The target is a PRD domain-containing protein from Streptobacillus.

Target sequence: MENLKMRVDILKQAGVIDENISSNVLKVIDMFKDKYNISLNEENGSMLVTHLTMMLKRMRDGESINPLESEELEELKTFTVYENAKDIYSKIEESINQKIDENEHGFMMTHLVTLLGGN

Starting nanobody, numbered sequentially along the chain: QVQLQESGGGSVQPGGSLTLSCAASGYTDDIFLMGWFRQAPGKENEGVAAIVFAKDTPTYADSVKGRFTISRDNAKDTVYLRMNSLKPEDTAIYYCASVLRDKETGDLDLYWGQGTQVTVSS

Predicted structure:
Amino acid sequence: MENLKMRVDILKQAGVIDENISSNVLKVIDMFKDKYNISLNEENGSMLVTHLTMMLKRMRDGESINPLESEELEELKTFTVYENAKDIYSKIEESINQKIDENEHGFMMTHLVTLLGGN
Amino acid sequence: QVQLQESGGGSVQPGGSLTLSCAASGYTDDIFLMGWFRQAPGKENEGVAAIVFAKDTPTYADSVKGRFTISRDNAKDTVYLRMNSLKPEDTAIYYCASVLRDKETGDLDLYWGQGTQVTVSS
Repeated sequence: MENLKMRVDILKQAGVIDENISSNVLKVIDMFKDKYNISLNEENGSMLVTHLTMMLKRMRDGESINPLESEELEELKTFTVYENAKDIYSKIEESINQKIDENEHGFMMTHLVTLLGGN
Repeated sequence: QVQLQESGGGSVQPGGSLTLSCAASGYTDDIFLMGWFRQAPGKENEGVAAIVFAKDTPTYADSVKGRFTISRDNAKDTVYLRMNSLKPEDTAIYYCASVLRDKETGDLDLYWGQGTQVTVSS
């Protein structure tokens, strides 16, 4: 059972997200495998995939969030994997063919650092 | 943490009816929506029906519109899928799913059950 795909599909079935968002999330999942040899699954990827999905919904709807506090962002930069997370962040933007809003940056980086710290 | 328990599956002849139920238990206060998926042998998962709790408005896949009805018991975190006019193409394992909104992050978290078999054959 492809649990991550089912997460995206139920949100689409319920009308929470559209096909464009659904397709872009799946492209990012594929990118992790294709470019980083990281197979996302329910254990390592559920929070990242869900956050990515809701982030794209917020950006589509023009919703703004308060950015991660600067102290927390500086703390993220102390992680050894931070530079790898930055590279993945850029590849996510390429995969979805759009820039991630500046207010979303810190939260997305938090999820990426978390993913890489467990790998 | 939410646990989902599906019931009501079984075997029926074409044109028959079944009602599936899905009861959510555990930490259910933040459930945002519940719905049903199905997976037929050799096919990808297909969304069937869903209901967003705040709107109490159901959505359906085109393949089941007019035949299936999703409903919710407001006093319990339980949803039902009434399936009428069943066809052999409806044969599948039916999974209940729930989506919770995390109060701290606003992110959504998904849970689903073990599935219940529905078989439609003559």

Every structure and every effect on binding described here comes from computation, not experiment.

## Step 1: Position 108

The first mutation puts tyrosine in place of Leu108, a CDR3 residue lying against the target's Leu11 and Met54. The variant is predicted to bind far more avidly than the starting nanobody and becomes the working design. Tyrosine keeps only the Met54 contact, but elsewhere the binder's Phe32, Asp107 and Asp109 engage the target's Met54, His111 and Met47, respectively. The larger ring may help by seating the surrounding loops better.

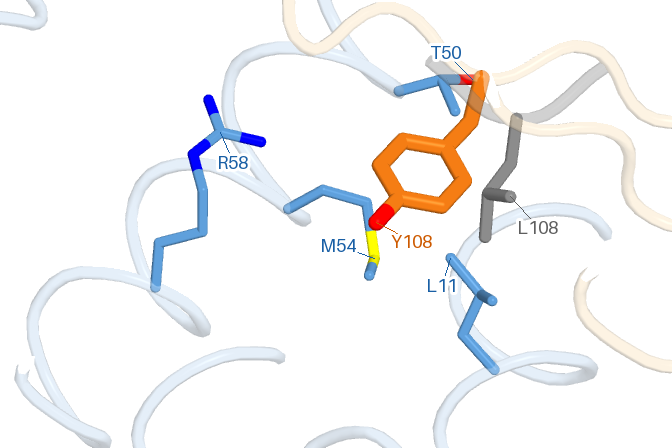
Tyrosine (orange) in place of Leu108 (gray), with target Leu11, Thr50, Met54 and Arg58 (blue). These views use one predicted model apiece and draw its polar contacts as dashes; the text follows the consensus of the predictions, so the two can differ.

## Step 2: Positions 105, 108 and 109

Serine replaces Thr105, leucine replaces Tyr108 and serine replaces Asp109. The old CDR3 residues touch target Phe107, Met54 and Met47, respectively. The modelled complex is much looser, so the working design stands. Leucine meets target Leu11, Thr50 and Met54, but neither serine makes firm contact, and the hydrogen bond to target His111 disappears. Undoing step 1 probably explains part of the loss.

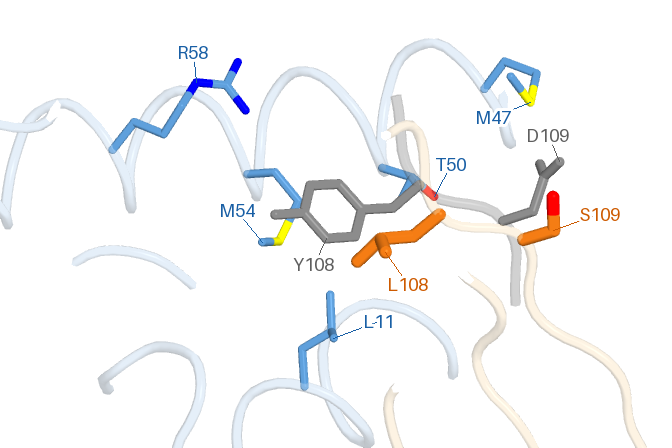
Leucine and serine in place of Tyr108 and Asp109, near target Leu11, Met47, Thr50 and Met54.

## Step 3: Positions 107 and 110

Serine replaces Asp107, which touches target Met47 and hydrogen-bonds to His51 and His111. Glutamine replaces Leu110, which rests on target Arg7 and Ile10. The predicted effect is unfavorable for binding, and neither mutation is kept. Serine loses both histidine bonds, while glutamine bonds to the Arg7 backbone but leaves Ile10. Either loss could be responsible.

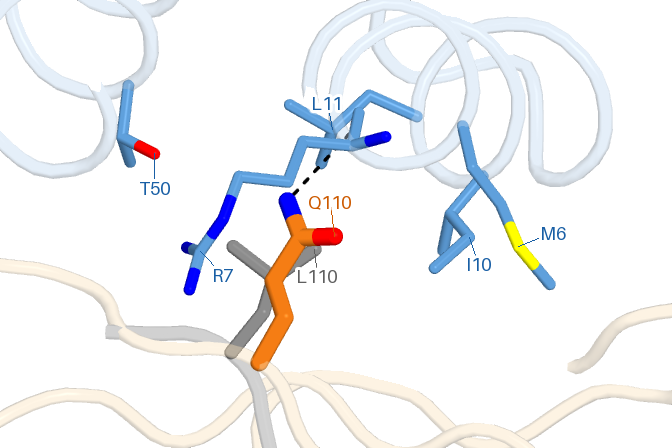
Glutamine in place of Leu110, near target Met6, Arg7, Ile10 and Leu11.

## Step 4: Positions 106 and 107

Asparagine replaces Gly106, whose backbone bonds to target His51 and Arg58, and isoleucine replaces the histidine-binding Asp107. The pair is computed to be highly unfavorable and is discarded. Asparagine keeps the Arg58 bond and reaches target Ile65, but neither position now holds a histidine. Isoleucine's side chain cannot form hydrogen bonds, and losing glycine may also restrict the loop.

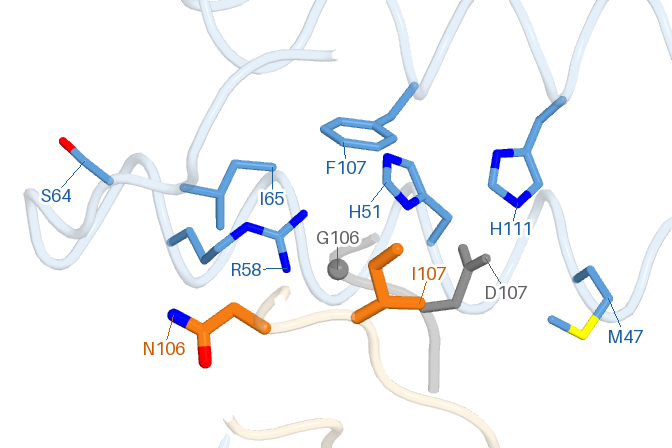
Asparagine and isoleucine in place of Gly106 and Asp107, near target His51, Arg58, Ile65 and His111.

## Step 5: Position 105

Tyrosine goes in place of Thr105, which leans on target Phe107. After this mutation, the binder is expected to bind as before, so threonine stays. Tyrosine meets the same phenylalanine, suggesting that an aromatic partner adds little here.

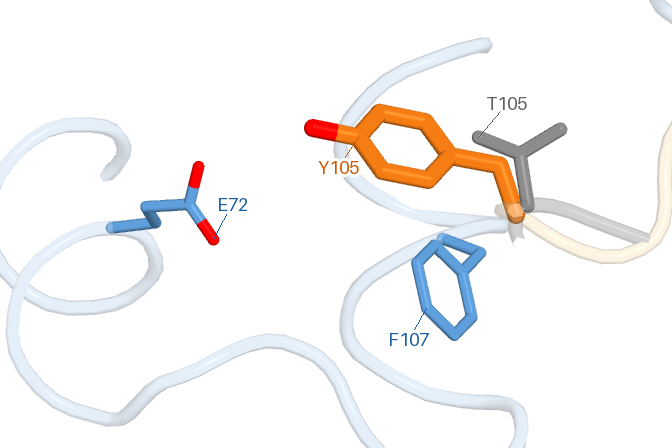
Tyrosine in place of Thr105, near target Glu72 and Phe107.

## Step 6: Position 107

Arginine alone replaces Asp107, the partner of target Met47, His51 and His111. Relative to the working design, this is predicted to be very detrimental, and aspartate remains. Arginine still touches Met47 but bonds to neither histidine. Together with the serine and isoleucine variants, this suggests that the histidines favor a compact carboxylate able to accept hydrogen bonds from both.

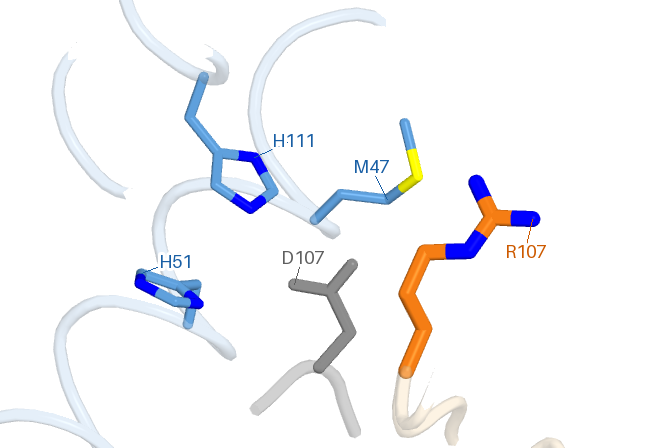
Arginine in place of Asp107, near target Met47, His51 and His111.

## Step 7: Position 108

Threonine takes the place of Tyr108, which lies on target Met54. This variant is expected to bind less avidly and is set aside. Threonine touches target Thr50 and Met54 but probably fills the space less well. The binder's Arg101 also approaches target Lys57, a possible source of repulsion.

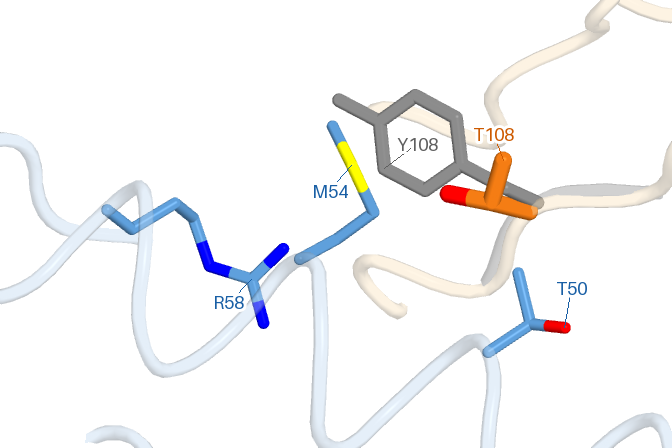
Threonine in place of Tyr108, near target Thr50, Met54 and Arg58.

## Step 8: Position 32

In CDR1, isoleucine replaces Phe32, which spans target Val16 and Met54. The complex is predicted to be far looser, so phenylalanine stays. No reliable binding arrangement emerges, leaving the new contacts unknown. Since both residues are hydrophobic, the ring's reach or flat shape may be what matters.

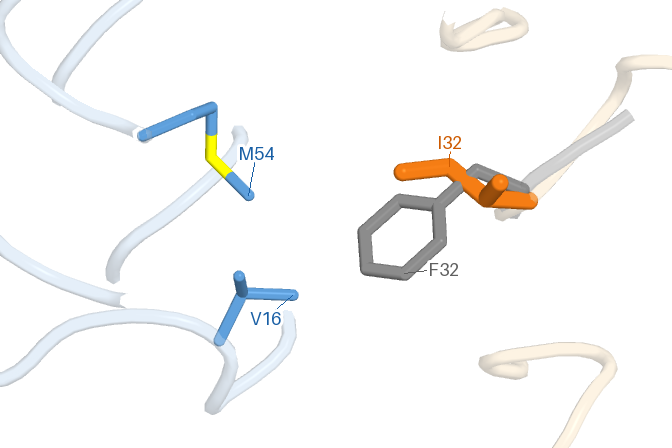
Isoleucine in place of Phe32, overlaid on the working design's pose, near target Val16 and Met54.

## Step 9: Position 33

Glutamate replaces Leu33, a CDR1 residue that only grazes target Leu11, Ala14 and Val16. The computed effect is strongly unfavorable, and the mutation is dropped. The variant cannot be placed on the target with confidence. Burying a charge against this nonpolar patch is plausibly costly, however light the original contact.

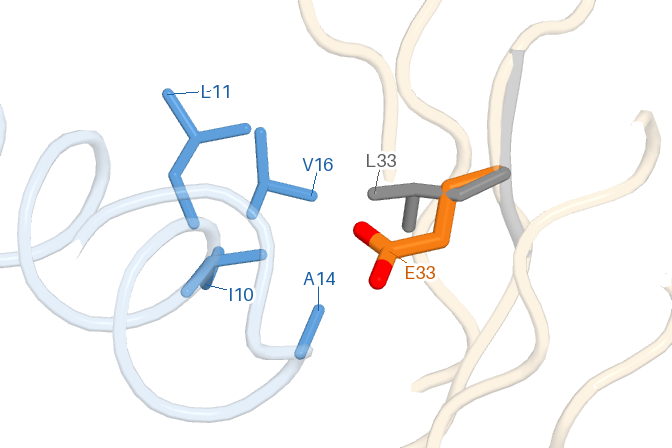
Glutamate in place of Leu33, overlaid on the working design's pose, near target Ile10, Leu11, Ala14 and Val16.

## Step 10: Position 99

Tyrosine goes in place of Val99, a CDR3 residue that just brushes target Leu11. The mutation is predicted to favor binding and joins the working design. Tyrosine lies against target Arg7, Ile10 and Leu11 and hydrogen-bonds to the Arg7 backbone. It appears to fill space along this helix that valine leaves empty.

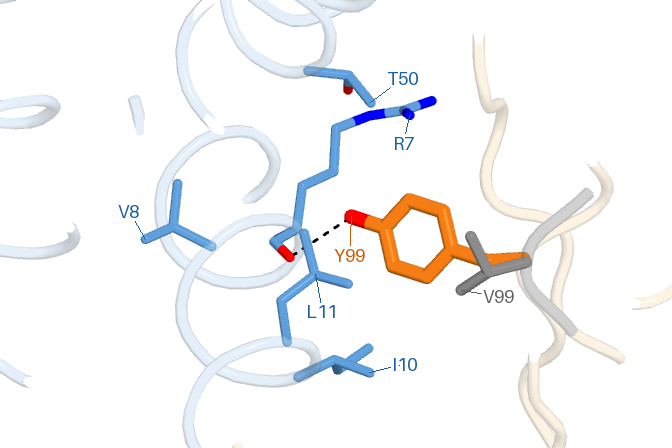
Tyrosine in place of Val99, near target Arg7, Ile10 and Leu11.

## Step 11: Position 99

Aspartate replaces the new Tyr99, with its contacts to target Arg7, Ile10 and Leu11. Afterward, the binder is expected to bind far more loosely, so tyrosine is retained. Aspartate forms a salt bridge with Arg7, but the binder shifts, and its framework Phe37 leaves target Met6 and Ile10. The charge pair seemingly cannot repay the lost hydrophobic packing.

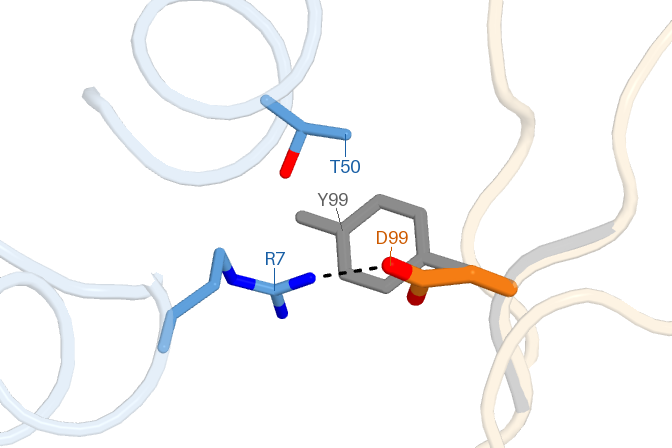
Aspartate in place of Tyr99, with the earlier binder overlaid on the new pose, near target Arg7 and Thr50.

## Step 12: Position 50

In CDR2, tyrosine replaces Ala50, which touches target Ala14. Relative to the working design, the mutation is predicted to be about neutral, and it is not kept. Tyrosine adds contacts with target Ile10 and Gln13, including a hydrogen bond to the latter. The contacts do not explain why no benefit follows.

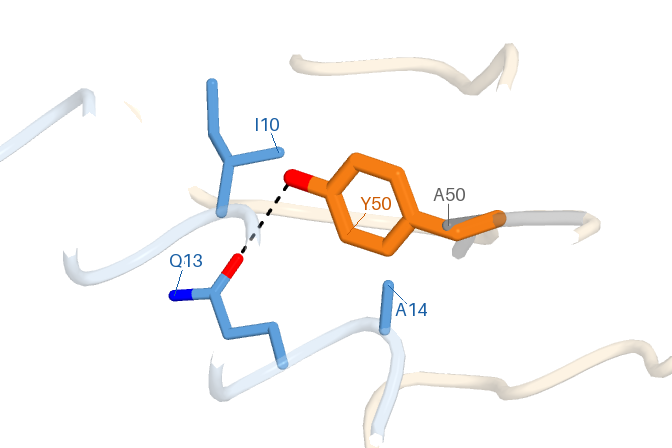
Tyrosine in place of Ala50, near target Ile10, Gln13 and Ala14.

## Step 13: Position 108

Arginine takes the place of Tyr108 beside target Met54. The variant is predicted to bind much less avidly and is rejected. Arginine finds no stable partner, and the binder's Tyr99 trades target Arg7 and Ile10 for Thr50 and Met54. A positive charge probably suits this largely nonpolar site poorly.

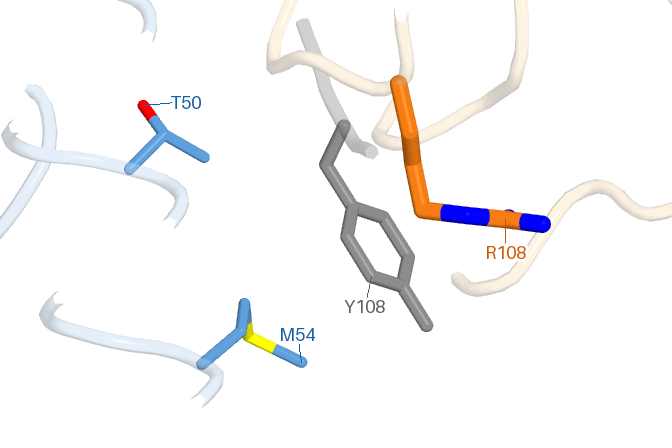
Arginine in place of Tyr108, near target Thr50 and Met54.

## Step 14: Positions 33 and 59

Arginine replaces Leu33, which skims target Ile10, Leu11, Ala14 and Val16. Asparagine replaces CDR2's Thr59, which touches target Ala14 and bonds to the Gln13 backbone. The complex is expected to be much looser, and both mutations are dropped. The model offers no dependable arrangement. Charge at position 33 is again suspect, although asparagine may contribute.

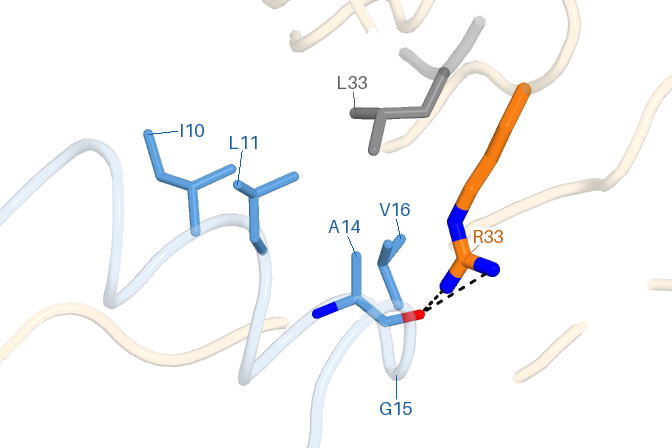
Arginine in place of Leu33, near target Ile10, Leu11, Ala14 and Val16.

## Step 15: Positions 104, 108 and 109

Arginine replaces CDR3's Glu104, which has no lasting contact; methionine replaces Tyr108, on target Met54; and asparagine replaces Asp109, which touches target Met47 and forms a salt bridge with Arg7. The predicted effect is favorable, and all three enter the working design. Arginine pairs with target Glu72, methionine fits against target Leu11, Thr50 and Met54, and asparagine keeps only Met47. The new salt bridge and methionine's flexible, nonpolar chain may both help, but neither is tested alone.

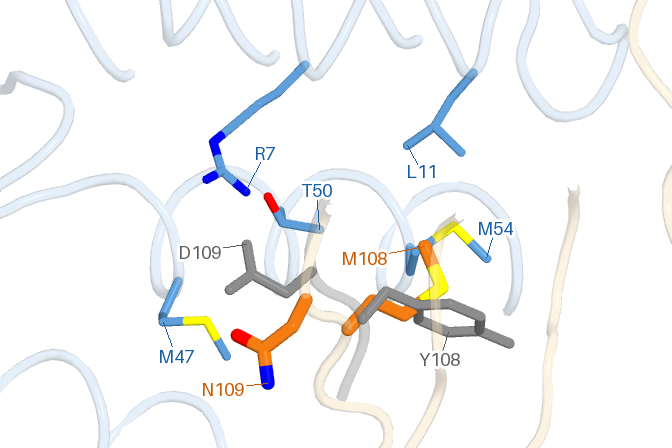
Methionine and asparagine in place of Tyr108 and Asp109, near target Arg7, Leu11, Met47, Thr50 and Met54.

## Step 16: Positions 59 and 109

Serine replaces Thr59, the partner of target Gln13 and Ala14, and aspartate replaces Asn109, on target Met47. The pair is computed to be unfavorable and is not adopted. Serine preserves threonine's contacts, and aspartate regains the salt bridge to target Arg7. However, the binder's Tyr99 and Asp107 lose target Thr50 and Met47, respectively, which may outweigh that gain.

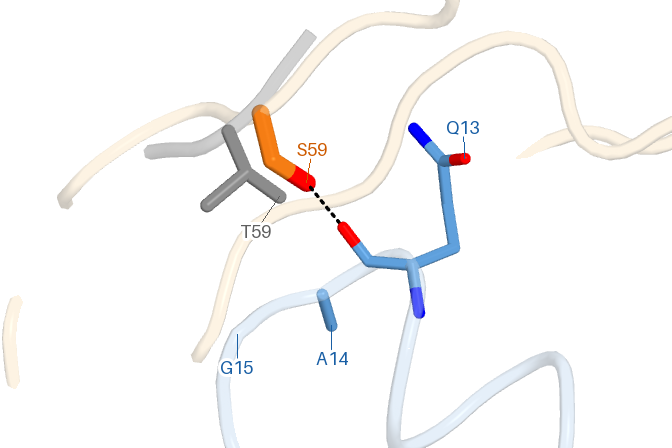
Serine in place of Thr59, near target Gln13, Ala14 and Gly15.

## Step 17: Positions 33 and 101

Tyrosine replaces Leu33, in light contact with the target's nonpolar patch, and glutamate replaces CDR3's Arg101, which has no stable partner. After these mutations, the binder is predicted to bind more tightly, and both are kept. Tyrosine settles on target Ile10 and Ala14, and the binder's Val52 reaches target Val16, though its Thr59 loses the bond to target Gln13. Glutamate makes no lasting contact. Fuller packing is a plausible cause, but the altered charge could also matter.

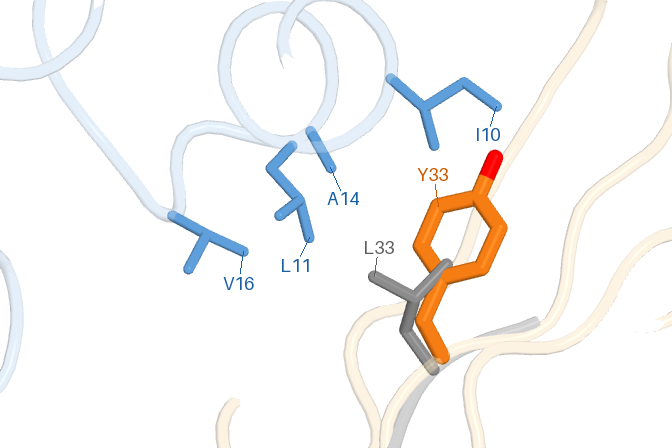
Tyrosine in place of Leu33, near target Ile10, Leu11, Ala14 and Val16.

## What the predictions favor

The best design carries Tyr33, Tyr99, Glu101, Arg104, Met108 and Asn109. Its interface is modelled with confidence, and it is predicted to bind far better than the starting nanobody.

Final sequence: QVQLQESGGGSVQPGGSLTLSCAASGYTDDIFYMGWFRQAPGKENEGVAAIVFAKDTPTYADSVKGRFTISRDNAKDTVYLRMNSLKPEDTAIYYCASYLEDKRTGDMNLYWGQGTQVTVSS

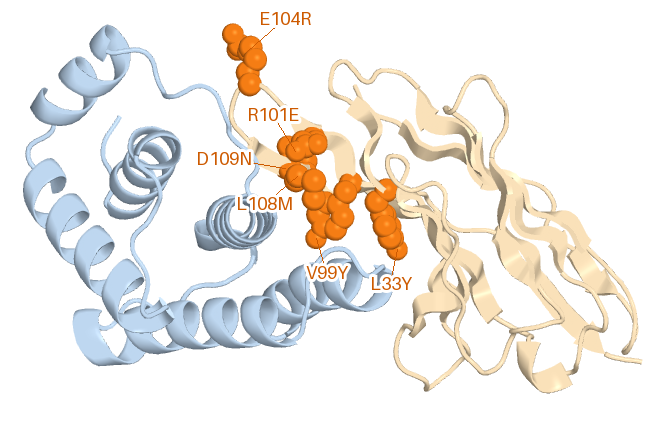
The final complex, with the target pale blue, the binder pale orange and side chains that differ from the start as orange spheres.

The predictions favor a binder that covers the target's nonpolar surface of Ile10, Leu11, Ala14, Val16 and Met54 with large, uncharged side chains. On the binder, that means phenylalanine at 32, tyrosine at 99 and probably 33, and tyrosine or methionine at 108, with methionine supported only in combination. Beside this packing, the binder's Asp107 supplies a polar anchor to target His51 and His111.

The predictions disfavor charge at binder positions 33, 99 and 108, smaller residues at 32 and 108, and loss of the carboxylate at 107. Added bulk at 50 or 105 brings no evident gain, and a salt bridge to target Arg7 does not appear worth sacrificing the surrounding packing.